Scientist: A tyrosine flanked by small nonpolar residues and a lysine marks this site on the bacterial Fe2+/Zn2+ uptake regulation protein.

The target sequence is: MDTPTDRLAAMVARLRERGHRLSPQRLEIMRELVASPDHPTAEALHRRLLPRFPDLSLATVYKAIAVLKACGEILELQFSDRDNRYDAARPTPHPHCICQACGAIADPPAPGVEALAQALAEATGYAITSHRLDFYGLCPACRRDREK

The starting minibinder, our first template, is: DDDDLDEALEEVFDELQELRKEFRKGKFGDELQEEFDELFEELLKILYFLWVLFDNFDFDDDGKITKEDLERIKKYSKELERLFSRFMKLLKKR

Co-folded model of the target and the binder:
Amino acid sequence: MDTPTDRLAAMVARLRERGHRLSPQRLEIMRELVASPDHPTAEALHRRLLPRFPDLSLATVYKAIAVLKACGEILELQFSDRDNRYDAARPTPHPHCICQACGAIADPPAPGVEALAQALAEATGYAITSHRLDFYGLCPACRRDREK
Amino acid sequence: DDDDLDEALEEVFDELQELRKEFRKGKFGDELQEEFDELFEELLKILYFLWVLFDNFDFDDDGKITKEDLERIKKYSKELERLFSRFMKLLKKR
Repeated sequence: MDTPTDRLAAMVARLRERGHRLSPQRLEIMRELVASPDHPTAEALHRRLLPRFPDLSLATVYKAIAVLKACGEILELQFSDRDNRYDAARPTPHPHCICQACGAIADPPAPGVEALAQALAEATGYAITSHRLDFYGLCPACRRDREK
Repeated sequence: DDDDLDEALEEVFDELQELRKEFRKGKFGDELQEEFDELFEELLKILYFLWVLFDNFDFDDDGKITKEDLERIKKYSKELERLFSRFMKLLKKR
């Protein structure tokens, strides 16, 4: 399991390999993404960086995200009724649990997902390259609030 | 100049985001709201493509856009203009 520092170094190496710019602002955006286990929106990420980088535009944040997506270094979680969320710590497809009350996102241990994908590939003849698997419910904190 | 183009694309993004915020604040009914969201996502996809394309170029090293890249830029710029015009028409129908 890679530390945030190791993950950042890998992302930097990948962007350099592909010829992308690595400005100081982009590096800090990448650092904040890797350090954010809560899967922030682009706007939340921008708000977190503004105190240290008051001239940082939201466009600069979205541009960094677009480059990271193109390099396969960030996972975009798309929602029809809310802004997209981003995960740089684990940029490959993996399951998520989403709290319907507060929007918190958890990364569950997911034994068997790879075996399921392999079984589906054998059954259909597809070369499976990606998946999306989301579970919706109530996080532990919201469950406790409901019980009161 | 490629830096000037990059700045122009950032200005387009800023205007699209302000329009999206105004759209979400205004609440235009479910069908029209879905139409705006779909159009906005199409515009963002084109903008993301152009940003990544231009970020990958080192115009100072060789100073050249390939002929293929130039044709793709022209195609997407025309499509962006058409979609933006349709977006403004939808805003006026509100």

Colleague: Every structure and outcome here is computed, and none is measured. Each candidate is compared with the template, meaning the best design so far.

Scientist: What happens with leucine in place of Asn56, in a binder loop?

Colleague: The ranking stays about level. Either side chain rests against target His20, so the amide seems dispensable at this stage. The template keeps asparagine.

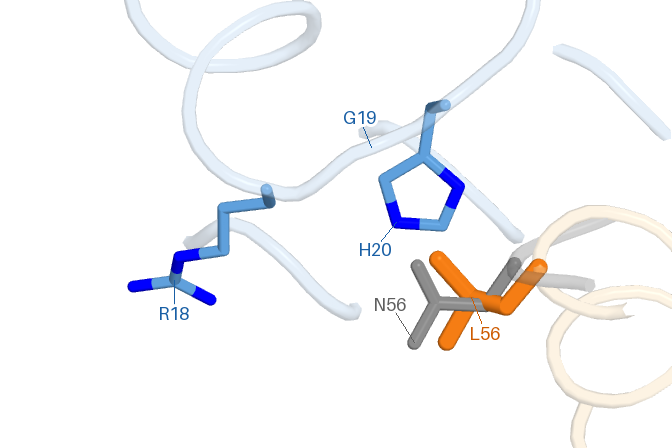
Leucine in place of Asn56 near target Arg18, Gly19 and His20, with the old side chain gray, the new one orange and target residues blue. These views use one predicted model apiece and draw its polar contacts as dashes; the text follows the consensus of the predictions, so the two can differ.

Scientist: And aspartate in place of Glu10, in the binder's first helix?

Colleague: That ranks higher and becomes the template. Aspartate keeps the contact with target Ala59 and adds a salt bridge to target Lys63, so the shorter side chain probably positions its charge better. Binder Asp55 also gains packing against target Arg21.

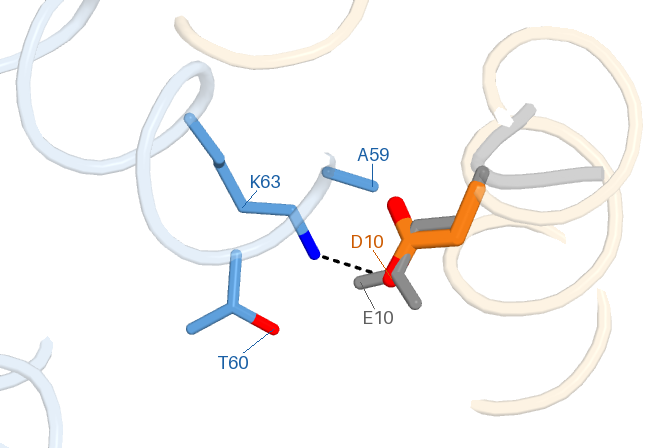
Aspartate in place of Glu10, with target Ala59, Thr60 and Lys63.

Scientist: What about tyrosine in place of Phe13, leucine in place of Asp14 and methionine in place of Arg24, all in that helix?

Colleague: A large predicted loss, and the binder can no longer be placed reliably. In the template, which stays, Phe13 lies against target Leu58, Ala59 and Tyr62, Asp14 grazes that alanine, and Arg24 pairs with target Asp83. Adding a hydroxyl to a nonpolar patch or removing a salt bridge could hurt, but these effects cannot be separated.

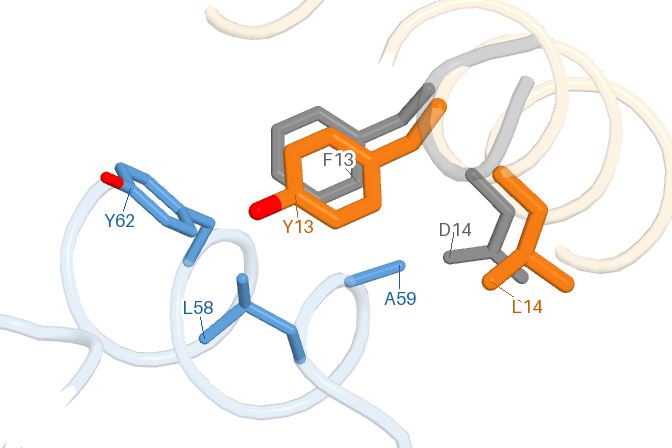
Tyrosine in place of Phe13 and leucine in place of Asp14, laid onto the template's pose beside target Leu58, Ala59 and Tyr62.

Scientist: Suppose the binder has alanine in place of Asp10, tryptophan in place of Phe13 and glycine in place of Val52?

Colleague: It ranks far lower, with no trustworthy pose, and is set aside. Alanine cannot pair with target Lys63, and tryptophan may crowd the patch that phenylalanine fits. Glycine removes the side chain covering target Ala66, Val67 and Ala70, and may loosen the binder's second helix. Any of these could contribute.

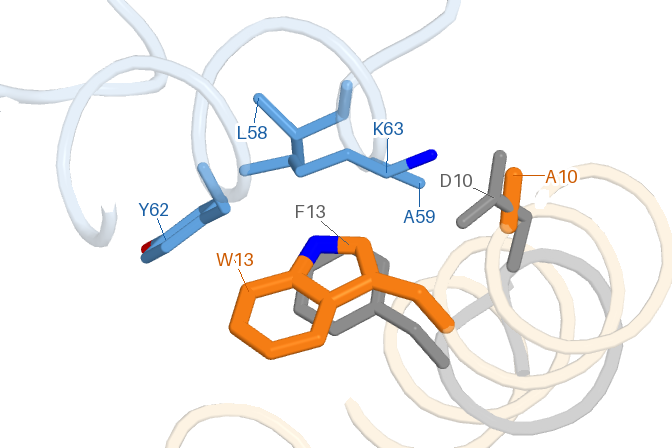
Tryptophan in place of Phe13 and alanine in place of Asp10, laid onto the template's pose beside target Leu58, Ala59, Tyr62 and Lys63.

Scientist: How does serine in place of Tyr48 fare, in the second helix?

Colleague: The modelled interaction gets stronger, and serine is carried forward. The binder's tyrosine leans on target Tyr62 and Ala66, whereas serine only brushes Ala66. Contacts alone do not explain the gain, though the ring may be too bulky for this spot.

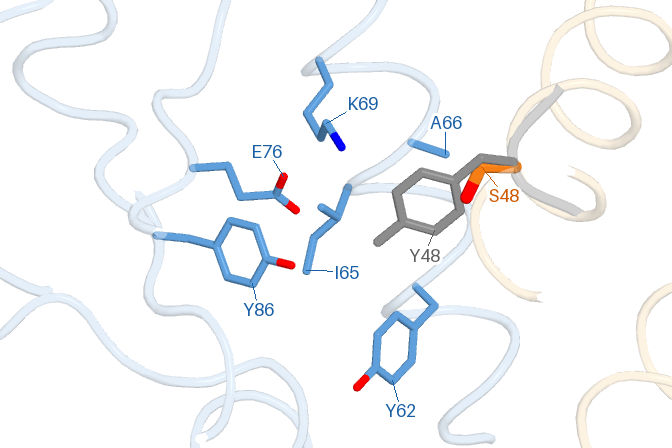
Serine in place of Tyr48, with target Tyr62, Ile65, Ala66, Lys69, Glu76 and Tyr86.

Scientist: One helical turn along, what does phenylalanine in place of Trp51 do?

Colleague: This candidate ranks far lower, so tryptophan stays. Both rings meet target Tyr62 and Lys63, but binder Leu44 loses its contact with that tyrosine. The smaller ring may alter how the helix sits.

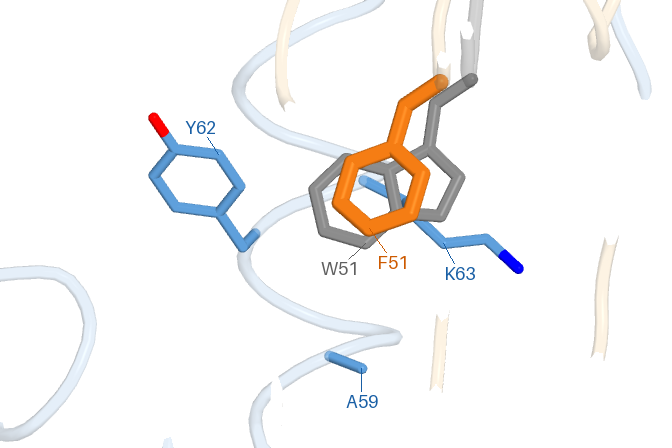
Phenylalanine in place of Trp51, with target Ala59, Tyr62 and Lys63.

Scientist: And tryptophan in place of Ser48?

Colleague: The predicted loss is large. Serine's light touch on target Ala66 gives way to a complex with no dependable arrangement. Since serine also outranks tyrosine, I infer that large rings fit poorly here. Serine remains.

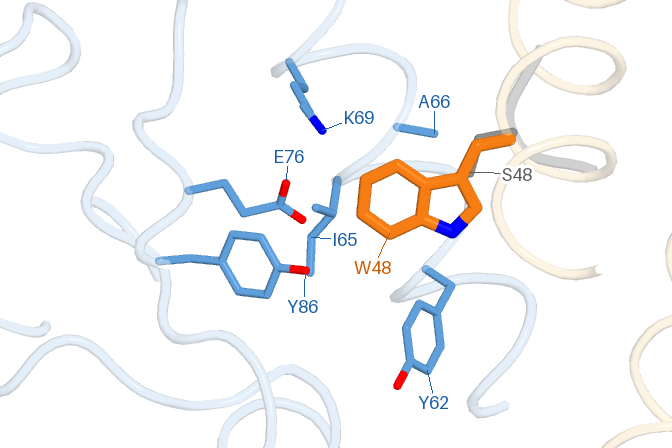
Tryptophan in place of Ser48, with target Tyr62, Ile65, Ala66, Lys69, Glu76 and Tyr86.

Scientist: What comes of histidine in place of Asp37, earlier in the second helix?

Colleague: A predicted gain, giving a new template. Aspartate has no lasting contact, while histidine hydrogen-bonds to the backbone of target Phe79 and Arg82 and nestles against Ser80 and Arg82. That target loop also holds Asp81 and Asp83, so shedding a negative charge may help. Elsewhere, binder Arg20 gains a hydrogen bond to target Tyr62, and binder Arg24 a salt bridge to target Glu43.

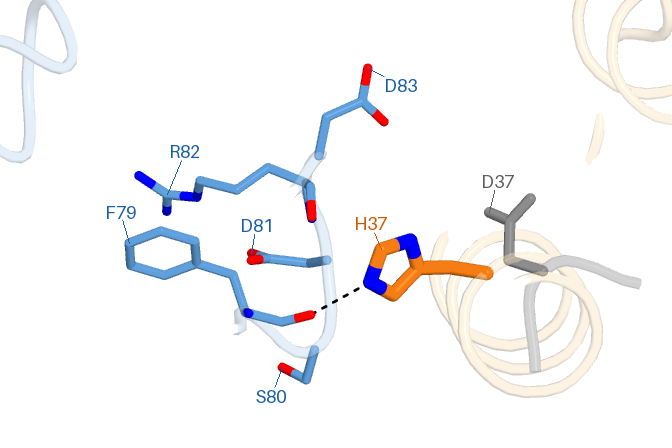
Histidine in place of Asp37, with target Phe79, Ser80, Asp81, Arg82 and Asp83.

Scientist: Back in the first helix, what about methionine in place of Asp6?

Colleague: It ranks about the same, and aspartate is retained. Salt bridges to target Arg21 and Lys63 are exchanged for packing against that lysine. Nonpolar contact with the lysine's long carbon chain may offset the lost charge pairs.

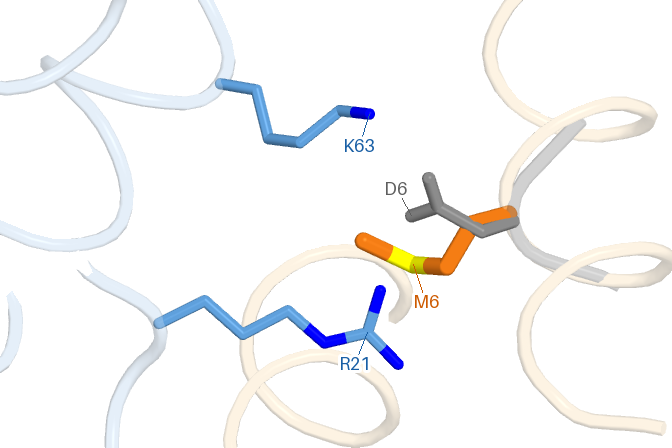
Methionine in place of Asp6, with target Arg21 and Lys63.

Scientist: With His37 in the template, how does phenylalanine in place of Trp51 do?

Colleague: The modelled interaction gets weaker, so the template stands. The ring still meets target Tyr62 and Lys63, but binder Asp6 loses its bridge to Lys63, binder Asp10 leaves target Ala59, and binder Gln17 loses its hydrogen bond to target Glu43. The effect seems to spread to the neighbouring helix.

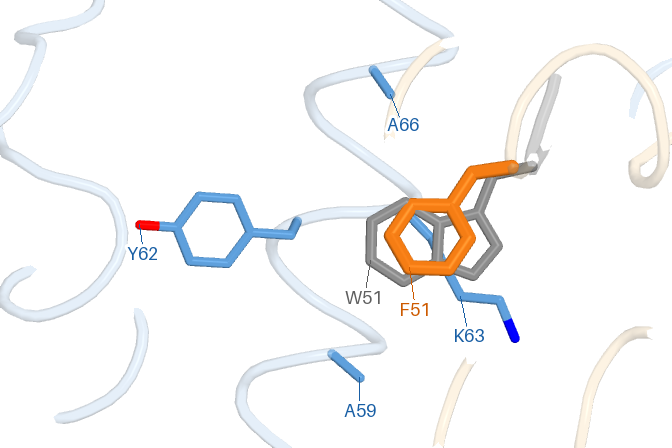
Phenylalanine in place of Trp51, with target Ala59, Tyr62, Lys63 and Ala66.

Scientist: What if phenylalanine in place of Trp51 comes with two loop mutations, leucine in place of Asn56 and serine in place of Phe59?

Colleague: The combination ranks far lower and is dropped. Binder Phe51 keeps target Lys63 but loses Tyr62. Leucine touches target His20 without the hydrogen bond that Asn56 now makes, and serine just reaches target Gly19 from a position previously without steady contact. Binder Asp6, Asp10 and Gln17 also lose links to target Arg21, Ala59 and Glu43, respectively. No single mutation can take the whole blame.

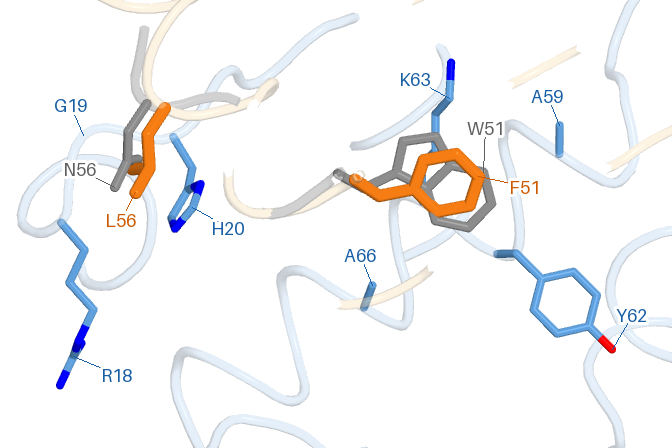
Phenylalanine in place of Trp51 and leucine in place of Asn56, with target Arg18, Gly19, His20, Ala59, Tyr62, Lys63 and Ala66.

Scientist: And phenylalanine in place of Leu44, in the second helix?

Colleague: That is a predicted loss, so leucine stays. Leucine sits against target Tyr62, whereas phenylalanine finds no stable contact, and binder Arg20 loses a salt bridge to target Glu43. The rigid ring probably cannot settle where the branched side chain does.

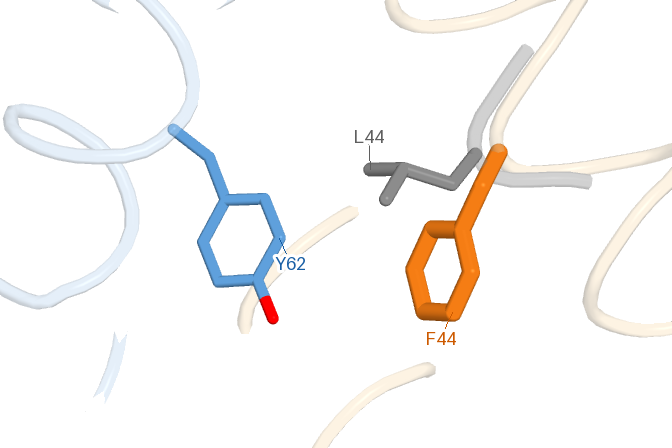
Phenylalanine in place of Leu44, with target Tyr62.

Scientist: How about methionine in place of Gln17, in the first helix?

Colleague: The ranking is essentially unchanged, and glutamine is kept. Methionine gives up the hydrogen bond to target Glu43, still touches target Leu58 and adds Tyr62. Meanwhile, binder Arg20, Arg24 and His37 lose interactions with target Tyr62, Glu43 and Arg82, respectively. The added nonpolar packing may balance those losses.

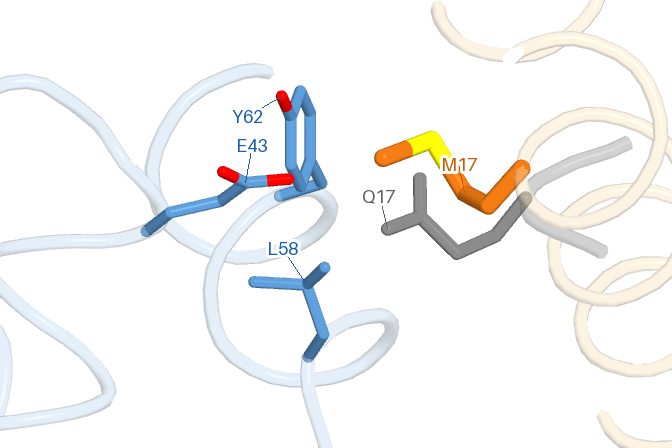
Methionine in place of Gln17, with target Glu43, Leu58 and Tyr62.

Scientist: What follows from glutamine in place of Asp2, glutamate in place of Asp3 and proline in place of Asp55?

Colleague: The modelled interaction gets much weaker, and none is adopted. The first two positions, at the binder's tip, have little or no target contact either way. Asp55, ending the second helix, hydrogen-bonds to target His20 and the Arg21 backbone, pairs with target Arg26 and touches Val67. Proline does none of this, and binder Asp6 and Asp10 also lose target Arg21 and Ala59, respectively. Proline is the likeliest cause, though it is not tested alone.

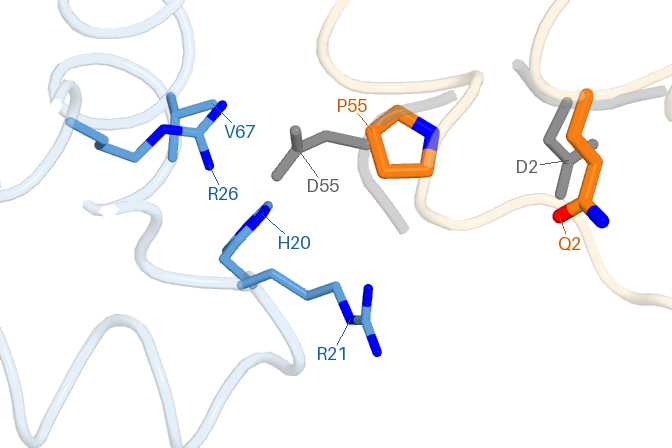
Proline in place of Asp55 and glutamine in place of Asp2, with target His20, Arg21, Arg26 and Val67.

Scientist: And methionine in place of Gln17, glutamine in place of Glu41 and phenylalanine in place of Trp51?

Colleague: Together they rank higher and enter the template. Met17 keeps target Leu58 but not Glu43, Gln41 in the second helix preserves a hydrogen bond to target Asn84, and Phe51 reaches target Ala66 as well as Tyr62 and Lys63. Binder Phe54 gains a backbone hydrogen bond to target Arg21, and binder Asn56 meets target Gly19. Against that, binder Asp6, Asp10 and Arg20 lose links to target Lys63, Ala59 and Tyr62, respectively.

Alone, Phe51 ranks lower and Met17 is neutral, while Gln41 is never isolated. The gain could come from removing the charge at position 41 or from the combination.

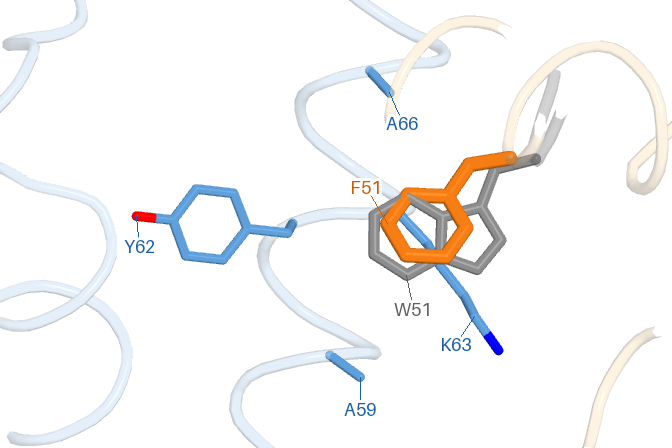
Phenylalanine in place of Trp51, with target Ala59, Tyr62, Lys63 and Ala66.

Scientist: Which design comes out best overall?

Colleague: That candidate, which carries Asp10, Met17, His37, Gln41, Ser48 and Phe51. It ranks far higher than the start, and its interface is predicted with confidence.

Its sequence is: DDDDLDEALDEVFDELMELRKEFRKGKFGDELQEEFHELFQELLKILSFLFVLFDNFDFDDDGKITKEDLERIKKYSKELERLFSRFMKLLKKR

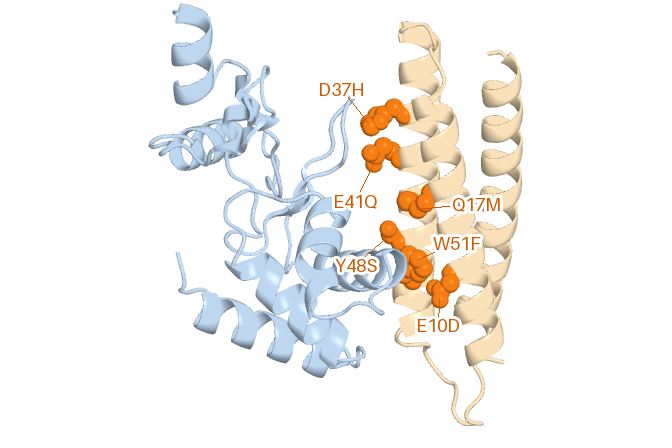
The whole final complex, with the target pale blue, the binder pale orange and side chains that differ from the start as orange spheres.

Scientist: So what does this target want from a binder?

Colleague: The predictions favor a closely fitted nonpolar centre. Binder Phe13, Leu44 and an aromatic ring at 51 surround target Tyr62, binder Met17 meets target Leu58, and binder Val52 covers target Ala66, Val67 and Ala70. Around that centre they favor complementary charges, with binder Asp6, Asp10 and Asp55 facing the target's basic Arg21, Arg26 and Lys63, and binder Arg20 and Arg24 facing its acidic Glu43 and Asp83. Hydrogen-bonding side chains, His37 and Gln41, suit the target loop from Phe79 to Asn84.

They disfavor large rings at binder position 48, phenylalanine at 44 and, less certainly, proline at 55. At 51, they favor phenylalanine over tryptophan only when it comes with Met17 and Gln41.